A tryptophan on a loop of the target, a CHY-type domain-containing protein, sits at the centre of the site occupied by a 78-residue helical minibinder. All structures here are generated by a model, and every effect on binding is predicted from them rather than measured.

Target sequence: MIREHEVRGRVVDDETRCAHWHGPDDVLAILFPCCHEWYPCRDCHDEAAGHAGEVWPEGSGDERALLCGRCDRETSIAEYRATSACGFCGGAFNEGCRTHAHLYFA

Starting binder sequence: SMEAMLLRRLREAWVEGGGSSNAIMSVLSEFAKRGLTQEELRDVAAEFVEEMEARGEHPSESMILASIDYIVEEWQAQ

Structure prediction before any mutation:
């Protein structure tokens, strides 16, 4: 598969798993509003960018800030909050959408 | 102790899960249900991360701590 997104950080495979999380369902990358770059997680961003990542403000639901590492398709913040799965390939993401989404989205 | 047991379970979950966030979260949730406080969970998680970094592993401390806060809030709100 030809990938159309550059994902920065400590990426360890073709499905955007990183040095910090690389289990079967750790396949999500996030677009950070402070730099508009894709990273697999907050730690990857903060290590590479040299600044703390900003979070998307409330009302950003239409922003396509989630990238599925399995199929290289973007999803909106609203779609991500509604389900923990990729709407294109149907594959599950990790269960972090509830537990640490506030690291990325207000 | 429950704290020593949690540390052992986090190590096992990390190794057996191959660095899986779901595996780590499952262990943290279990020990919150068994009665560890937010402070106890955070203290052990910090020790786990320090241990792993000494071995060249880099679990995300920020995501683990954020997950603990959520788990304890959700569990205690019931």
């Amino acid at each position: 598969m030809i990938r159309e997104h550059e994902v920065r950080g400590r990426v360890v495979d073709d499905e955007t798993r990183c040095a910090h999380w690389h289990g079967p369902d750790d396949v999500l990358a996030i677009l950070f509003p402070c730099c508009h770059e894709w990273y697999p997680c907050r730690d990857c961003h903060d290590e590479a960018a040299g600044h703390a990542g900003e979070v998307w403000p409330e009302g950003s639901g239409d922003e396509r800030a989630l990238l599925c590492g399995r199929c290289d398709r973007e999803t909106s913040i609203a779609e991500y909050r509604a389900t923990s799965a990729c709407g294109f390939c149907g594959g599950a993401f990790n269960e972090g959408c509830r537990t640490h989404a506030h690291l990325y989205f207000a | 102790s429950m704290e020593a047991m949690l540390l052992r379970r986090l190590r096992e979950a990390w190794v057996e899960g191959g660095g899986s966030s779901n595996a780590i979260m499952s262990v943290l949730s279990e020990f919150a249900k068994r009665g560890l406080t937010q402070e106890e969970l955070r203290d052990v998680a910090a020790e786990f991360v320090e241990e792993m970094e000494a071995r060249g592993e880099h679990p995300s401390e920020s995501m683990i701590l954020a997950s603990i806060d959520y788990i304890v809030e959700e569990w205690q709100a019931q």

## Candidate 1

Q: What happens on mutating the binder's serine 21 to phenylalanine, in helix 2?

A: Predicted affinity is much higher. Serine touches target Trp21 and hydrogen-bonds to target Asp26. Phenylalanine gives up the side-chain bond, keeps the backbone one, and also reaches target Asn94, Glu95 and His100. The ring probably fills space that serine leaves empty. This candidate becomes the parent sequence.

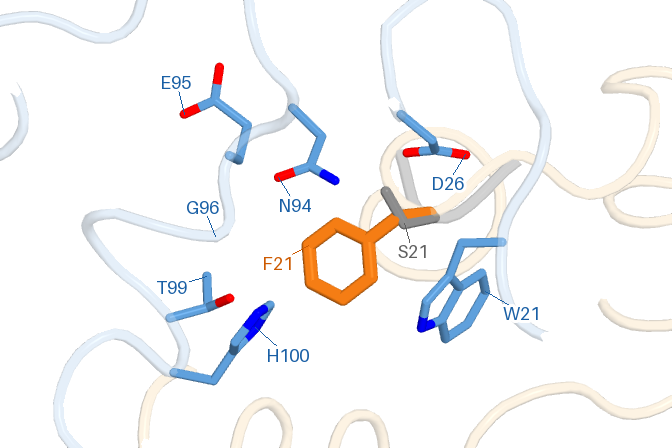
Serine 21 (gray) to phenylalanine (orange), with target residues including Trp21, Asp26 and His100 in blue. Dashes in these pictures mark polar contacts in a single prediction; the text goes by what most predictions agree on, which may be fewer bonds.

## Candidate 2

Q: How does serine 67 to aspartate, in helix 4, fare?

A: It is predicted to bind worse. Serine's hydrogen bonds to target Thr99 and His100 give way to bonds with His100 and His102. New contacts form elsewhere, but binder Phe21 leaves target Asn94 and Glu95, and binder Trp14 leaves target His22. These losses may outweigh the gains.

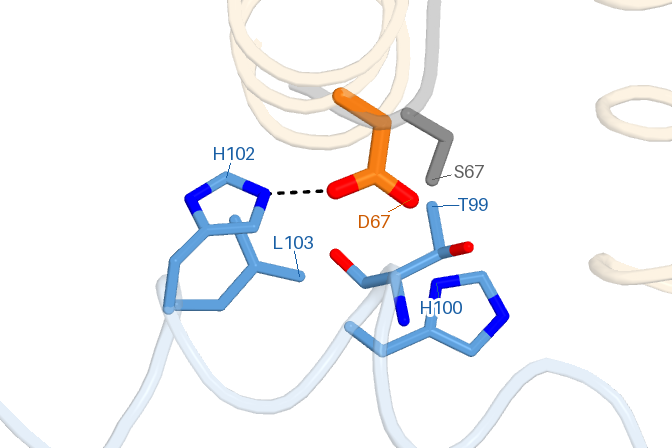
Serine 67 to aspartate, beside target Thr99, His100 and His102.

## Candidate 3

Q: What about glutamate 61 to aspartate with methionine 63 to arginine, both in helix 4?

A: Predicted affinity falls sharply, and the binder cannot be placed reliably. Glu61 only grazes target Asp43, whereas Met63 nestles against target Trp21, Cys41, His100 and Leu103. A charge may suit that largely nonpolar patch poorly, though neither mutation is tested alone.

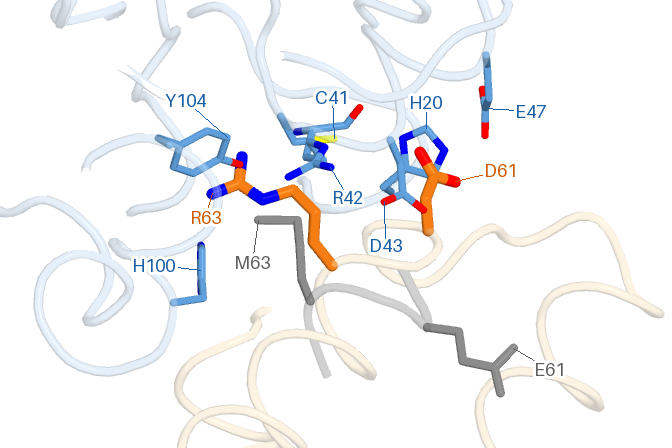
Methionine 63 to arginine and glutamate 61 to aspartate, overlaid on the parent pose near target Cys41, Arg42 and Asp43.

## Candidate 4

Q: What does glutamate 61 to lysine do?

A: Predicted binding is about the same. Either side chain merely brushes target Asp43, which may be why reversing the charge matters little. The parent sequence stays.

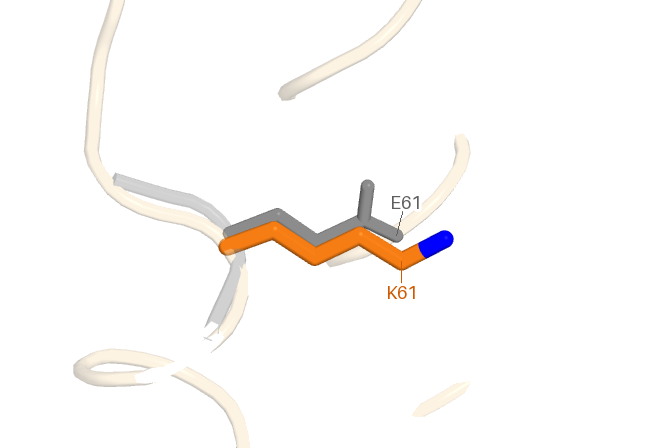
Glutamate 61 to lysine, with no target residue near enough to draw.

## Candidate 5

Q: What follows from serine 60 to tyrosine, in the loop before helix 4?

A: This candidate is predicted to bind far worse. Serine lies against target Trp21 and hydrogen-bonds to target Asp43. Tyrosine yields no dependable pose, perhaps because its ring is too large for the space.

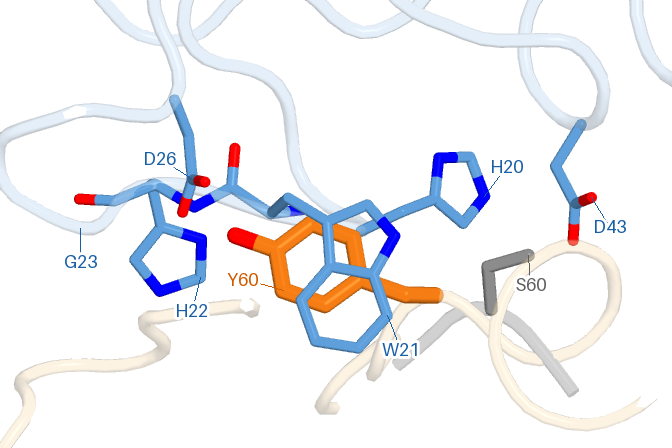
Serine 60 to tyrosine, overlaid on the parent pose near target Trp21 and Asp43.

## Candidate 6

Q: How does arginine 8 to alanine, in helix 1, compare?

A: Predicted affinity is essentially unchanged. Neither residue makes lasting contact with the target, and the mutation is not kept.

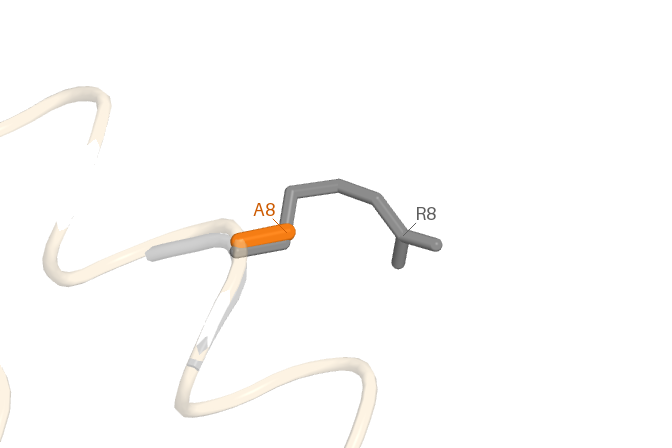
Arginine 8 to alanine, with no target residue in drawing range.

## Candidate 7

Q: What is the effect of glycine 19 to tryptophan, in the loop after helix 1?

A: Predicted affinity is far lower, with no trustworthy pose. Glycine's backbone hydrogen-bonds to the backbone of target His22 and Gly23, a close approach that a side chain may disturb.

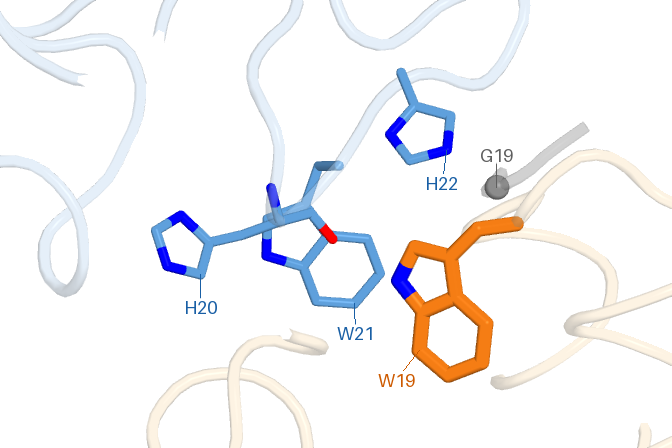
Glycine 19 to tryptophan, beside target His20, Trp21 and His22.

## Candidate 8

Q: What comes of pairing glutamate 61 to lysine with isoleucine 71 to histidine, in helix 4?

A: The pair is predicted to bind better. Isoleucine has no stable target contact, but histidine rests against target Arg98 and His102 and hydrogen-bonds to the Arg98 backbone. Binder Pro59 now meets target Trp21, while the Trp14 and Phe21 contacts lost in candidate 2 disappear here too. Since Lys61 alone is neutral, His71 probably supplies the gain. Both mutations enter the parent sequence.

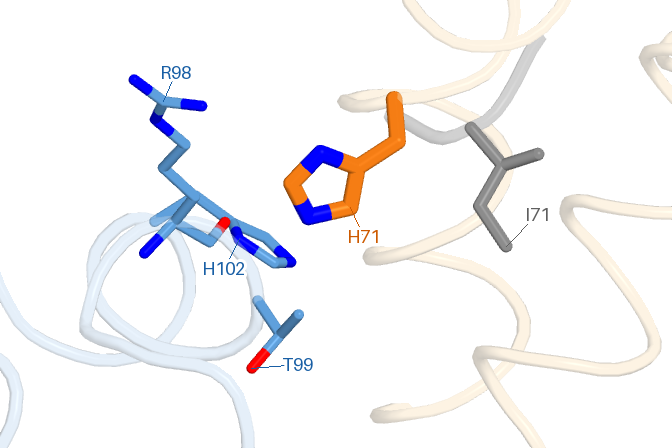
Isoleucine 71 to histidine, beside target Arg98, Thr99 and His102.

## Candidate 9

Q: How does the loop mutation glutamate 57 to asparagine fare?

A: It is predicted to bind much worse. Glutamate only skims target His22, and asparagine makes no consistent contact. The contacts do not explain so large a drop.

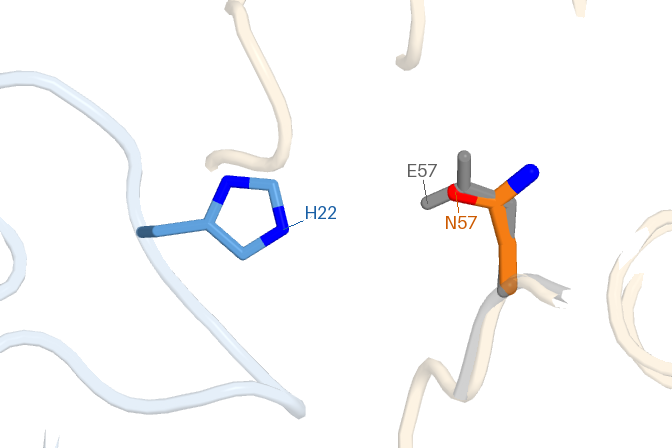
Glutamate 57 to asparagine, near target His22.

## Candidate 10

Q: And proline 59 to asparagine, in the same loop?

A: Predicted affinity drops steeply. Proline presses against target Trp21, whereas asparagine only grazes target His20 and Asp43. Despite some new contacts elsewhere, the loop probably misses proline's nonpolar surface and rigidity.

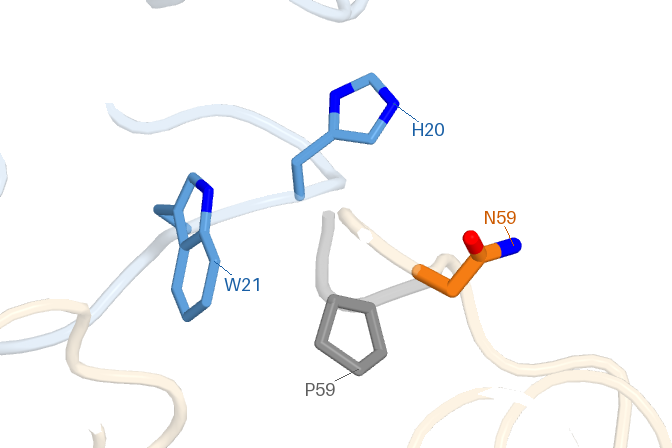
Proline 59 to asparagine, beside target His20 and Trp21.

## Candidate 11

Q: What does tryptophan 14 to glutamate do in helix 1?

A: The result is far lower predicted affinity. Binder Trp14 lies against target Trp21, while glutamate finds no lasting partner. A short, charged side chain seems a poor substitute for that aromatic surface.

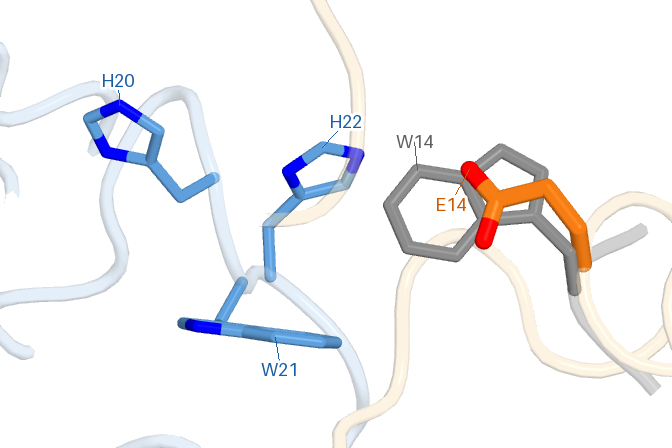
Tryptophan 14 to glutamate, near target His20, Trp21 and His22.

## Candidate 12

Q: What about serine 20 to threonine, just before helix 2, with alanine 66 to asparagine in helix 4?

A: Together they are predicted to bind far worse, and no reliable pose emerges. Ser20 lightly touches target Trp21, Gly23 and Asp26, and Ala66 brushes target Arg42, His102 and Leu103. Added bulk might crowd either spot, but the effects cannot be separated.

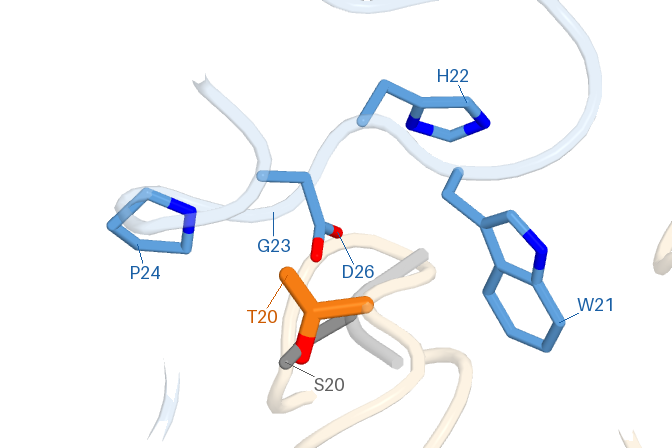
Serine 20 to threonine, overlaid on the parent pose near target Trp21, Gly23 and Asp26.

## Candidate 13

Q: How does serine 67 to aspartate fare in the current parent sequence?

A: It is predicted to bind far better, and is carried forward. Serine here hydrogen-bonds only to target His102, while aspartate bridges His100 and His102, suitable donors for a carboxylate. Binder Asn22 also gains a bond to target His100. The same bonds form in candidate 2, but the contacts sacrificed there are already absent from this parent, which may explain the reversal.

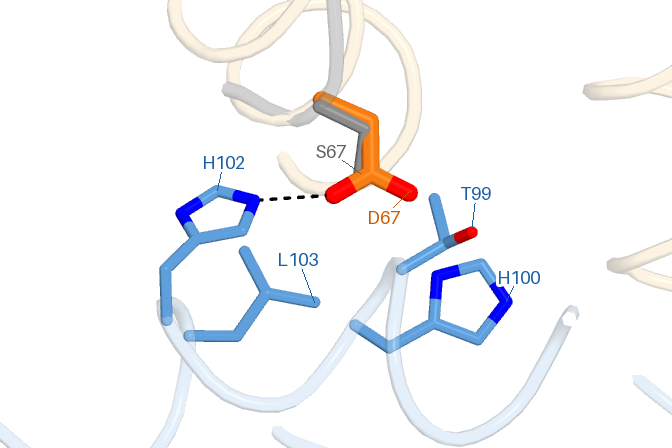
Serine 67 to aspartate, beside target His100, His102 and Leu103.

## Candidate 14

Q: What results from serine 20 to valine with methionine 63 to phenylalanine?

A: Predicted affinity is much lower, and the binder's placement is uncertain. Ser20 makes only glancing contact, while Met63 fits among target Trp21, Cys41, Arg42, Asp43 and Leu103. A rigid ring may not fit there, or valine may crowd the binder's loop; either could be responsible.

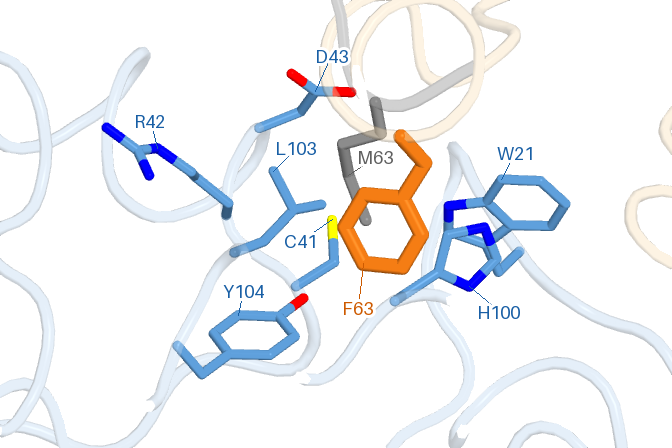
Methionine 63 to phenylalanine, among target Trp21, Cys41, Asp43 and Leu103.

## Candidate 15

Q: How does phenylalanine 21 to leucine compare?

A: Leucine is predicted to bind much worse. It still touches target Trp21 and His100 but loses target Leu103 and the backbone bond to target Asp26. Binder His58 also leaves target Arg10. Nonpolar character alone appears insufficient without the ring's reach.

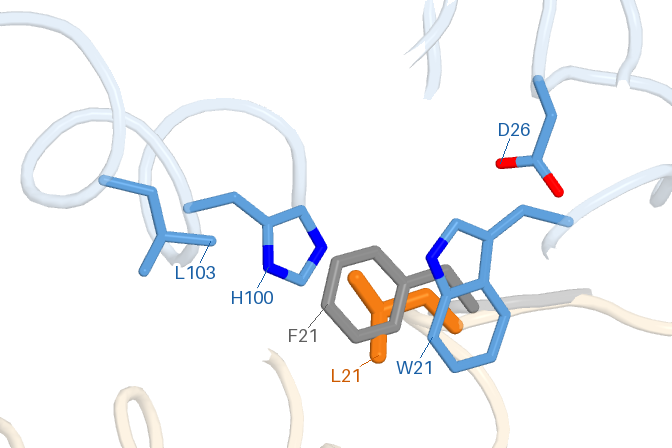
Phenylalanine 21 to leucine, with target Trp21, Asp26, His100 and Leu103.

## Candidate 16

Q: What happens with glycine 19 to leucine?

A: Predicted affinity falls a long way. Leucine touches target His20 and His22 and stays bonded to His22, but loses the bond to target Gly23. Binder Gly18 loses its bond to target His22, and binder Trp14 parts from target Trp21. As with tryptophan, a side chain here seems to unseat the loop.

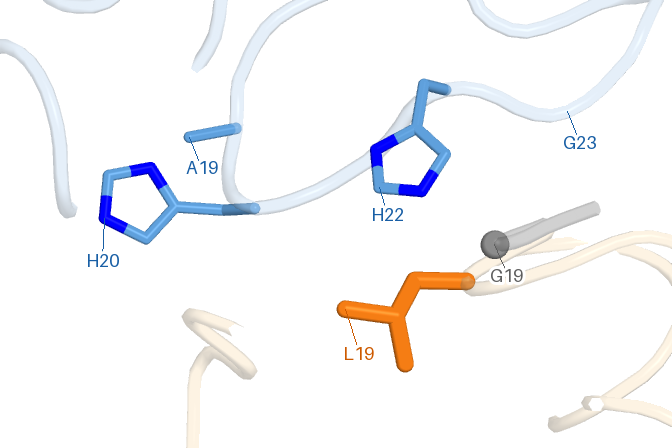
Glycine 19 to leucine, beside target His20, His22 and Gly23.

## What the target wants

Candidate 13 is the best design overall. With Phe21, Lys61, Asp67 and His71, it is predicted to bind far better than the starting binder.

Final sequence: SMEAMLLRRLREAWVEGGGSFNAIMSVLSEFAKRGLTQEELRDVAAEFVEEMEARGEHPSKSMILADIDYHVEEWQAQ

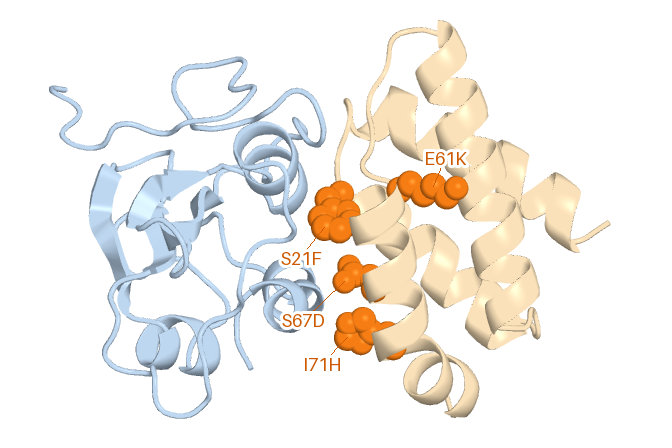
The final complex, with the target pale blue, the binder pale orange and the mutated side chains as orange spheres.

The predictions favor surrounding target Trp21 with nonpolar binder side chains: Trp14, Phe21, Pro59, Met63 and Ile64, with an aromatic ring preferred over serine or leucine at position 21. They also favor binder Gly19 for backbone pairing with target His22 and Gly23, and a small hydrogen-bonding residue at position 60 facing target Asp43. In helix 4, they favor His71 beside the target's Arg98 and Thr99 backbone, and Asp67 bridging target His100 and His102, though aspartate helps only in the parent carrying Lys61 and His71.

They disfavor bulk at binder positions 19 and 60, glutamate at 14, and asparagine at 57 or 59. Mutations at 20, 63 and 66 also warrant caution, although that evidence comes only from pairs.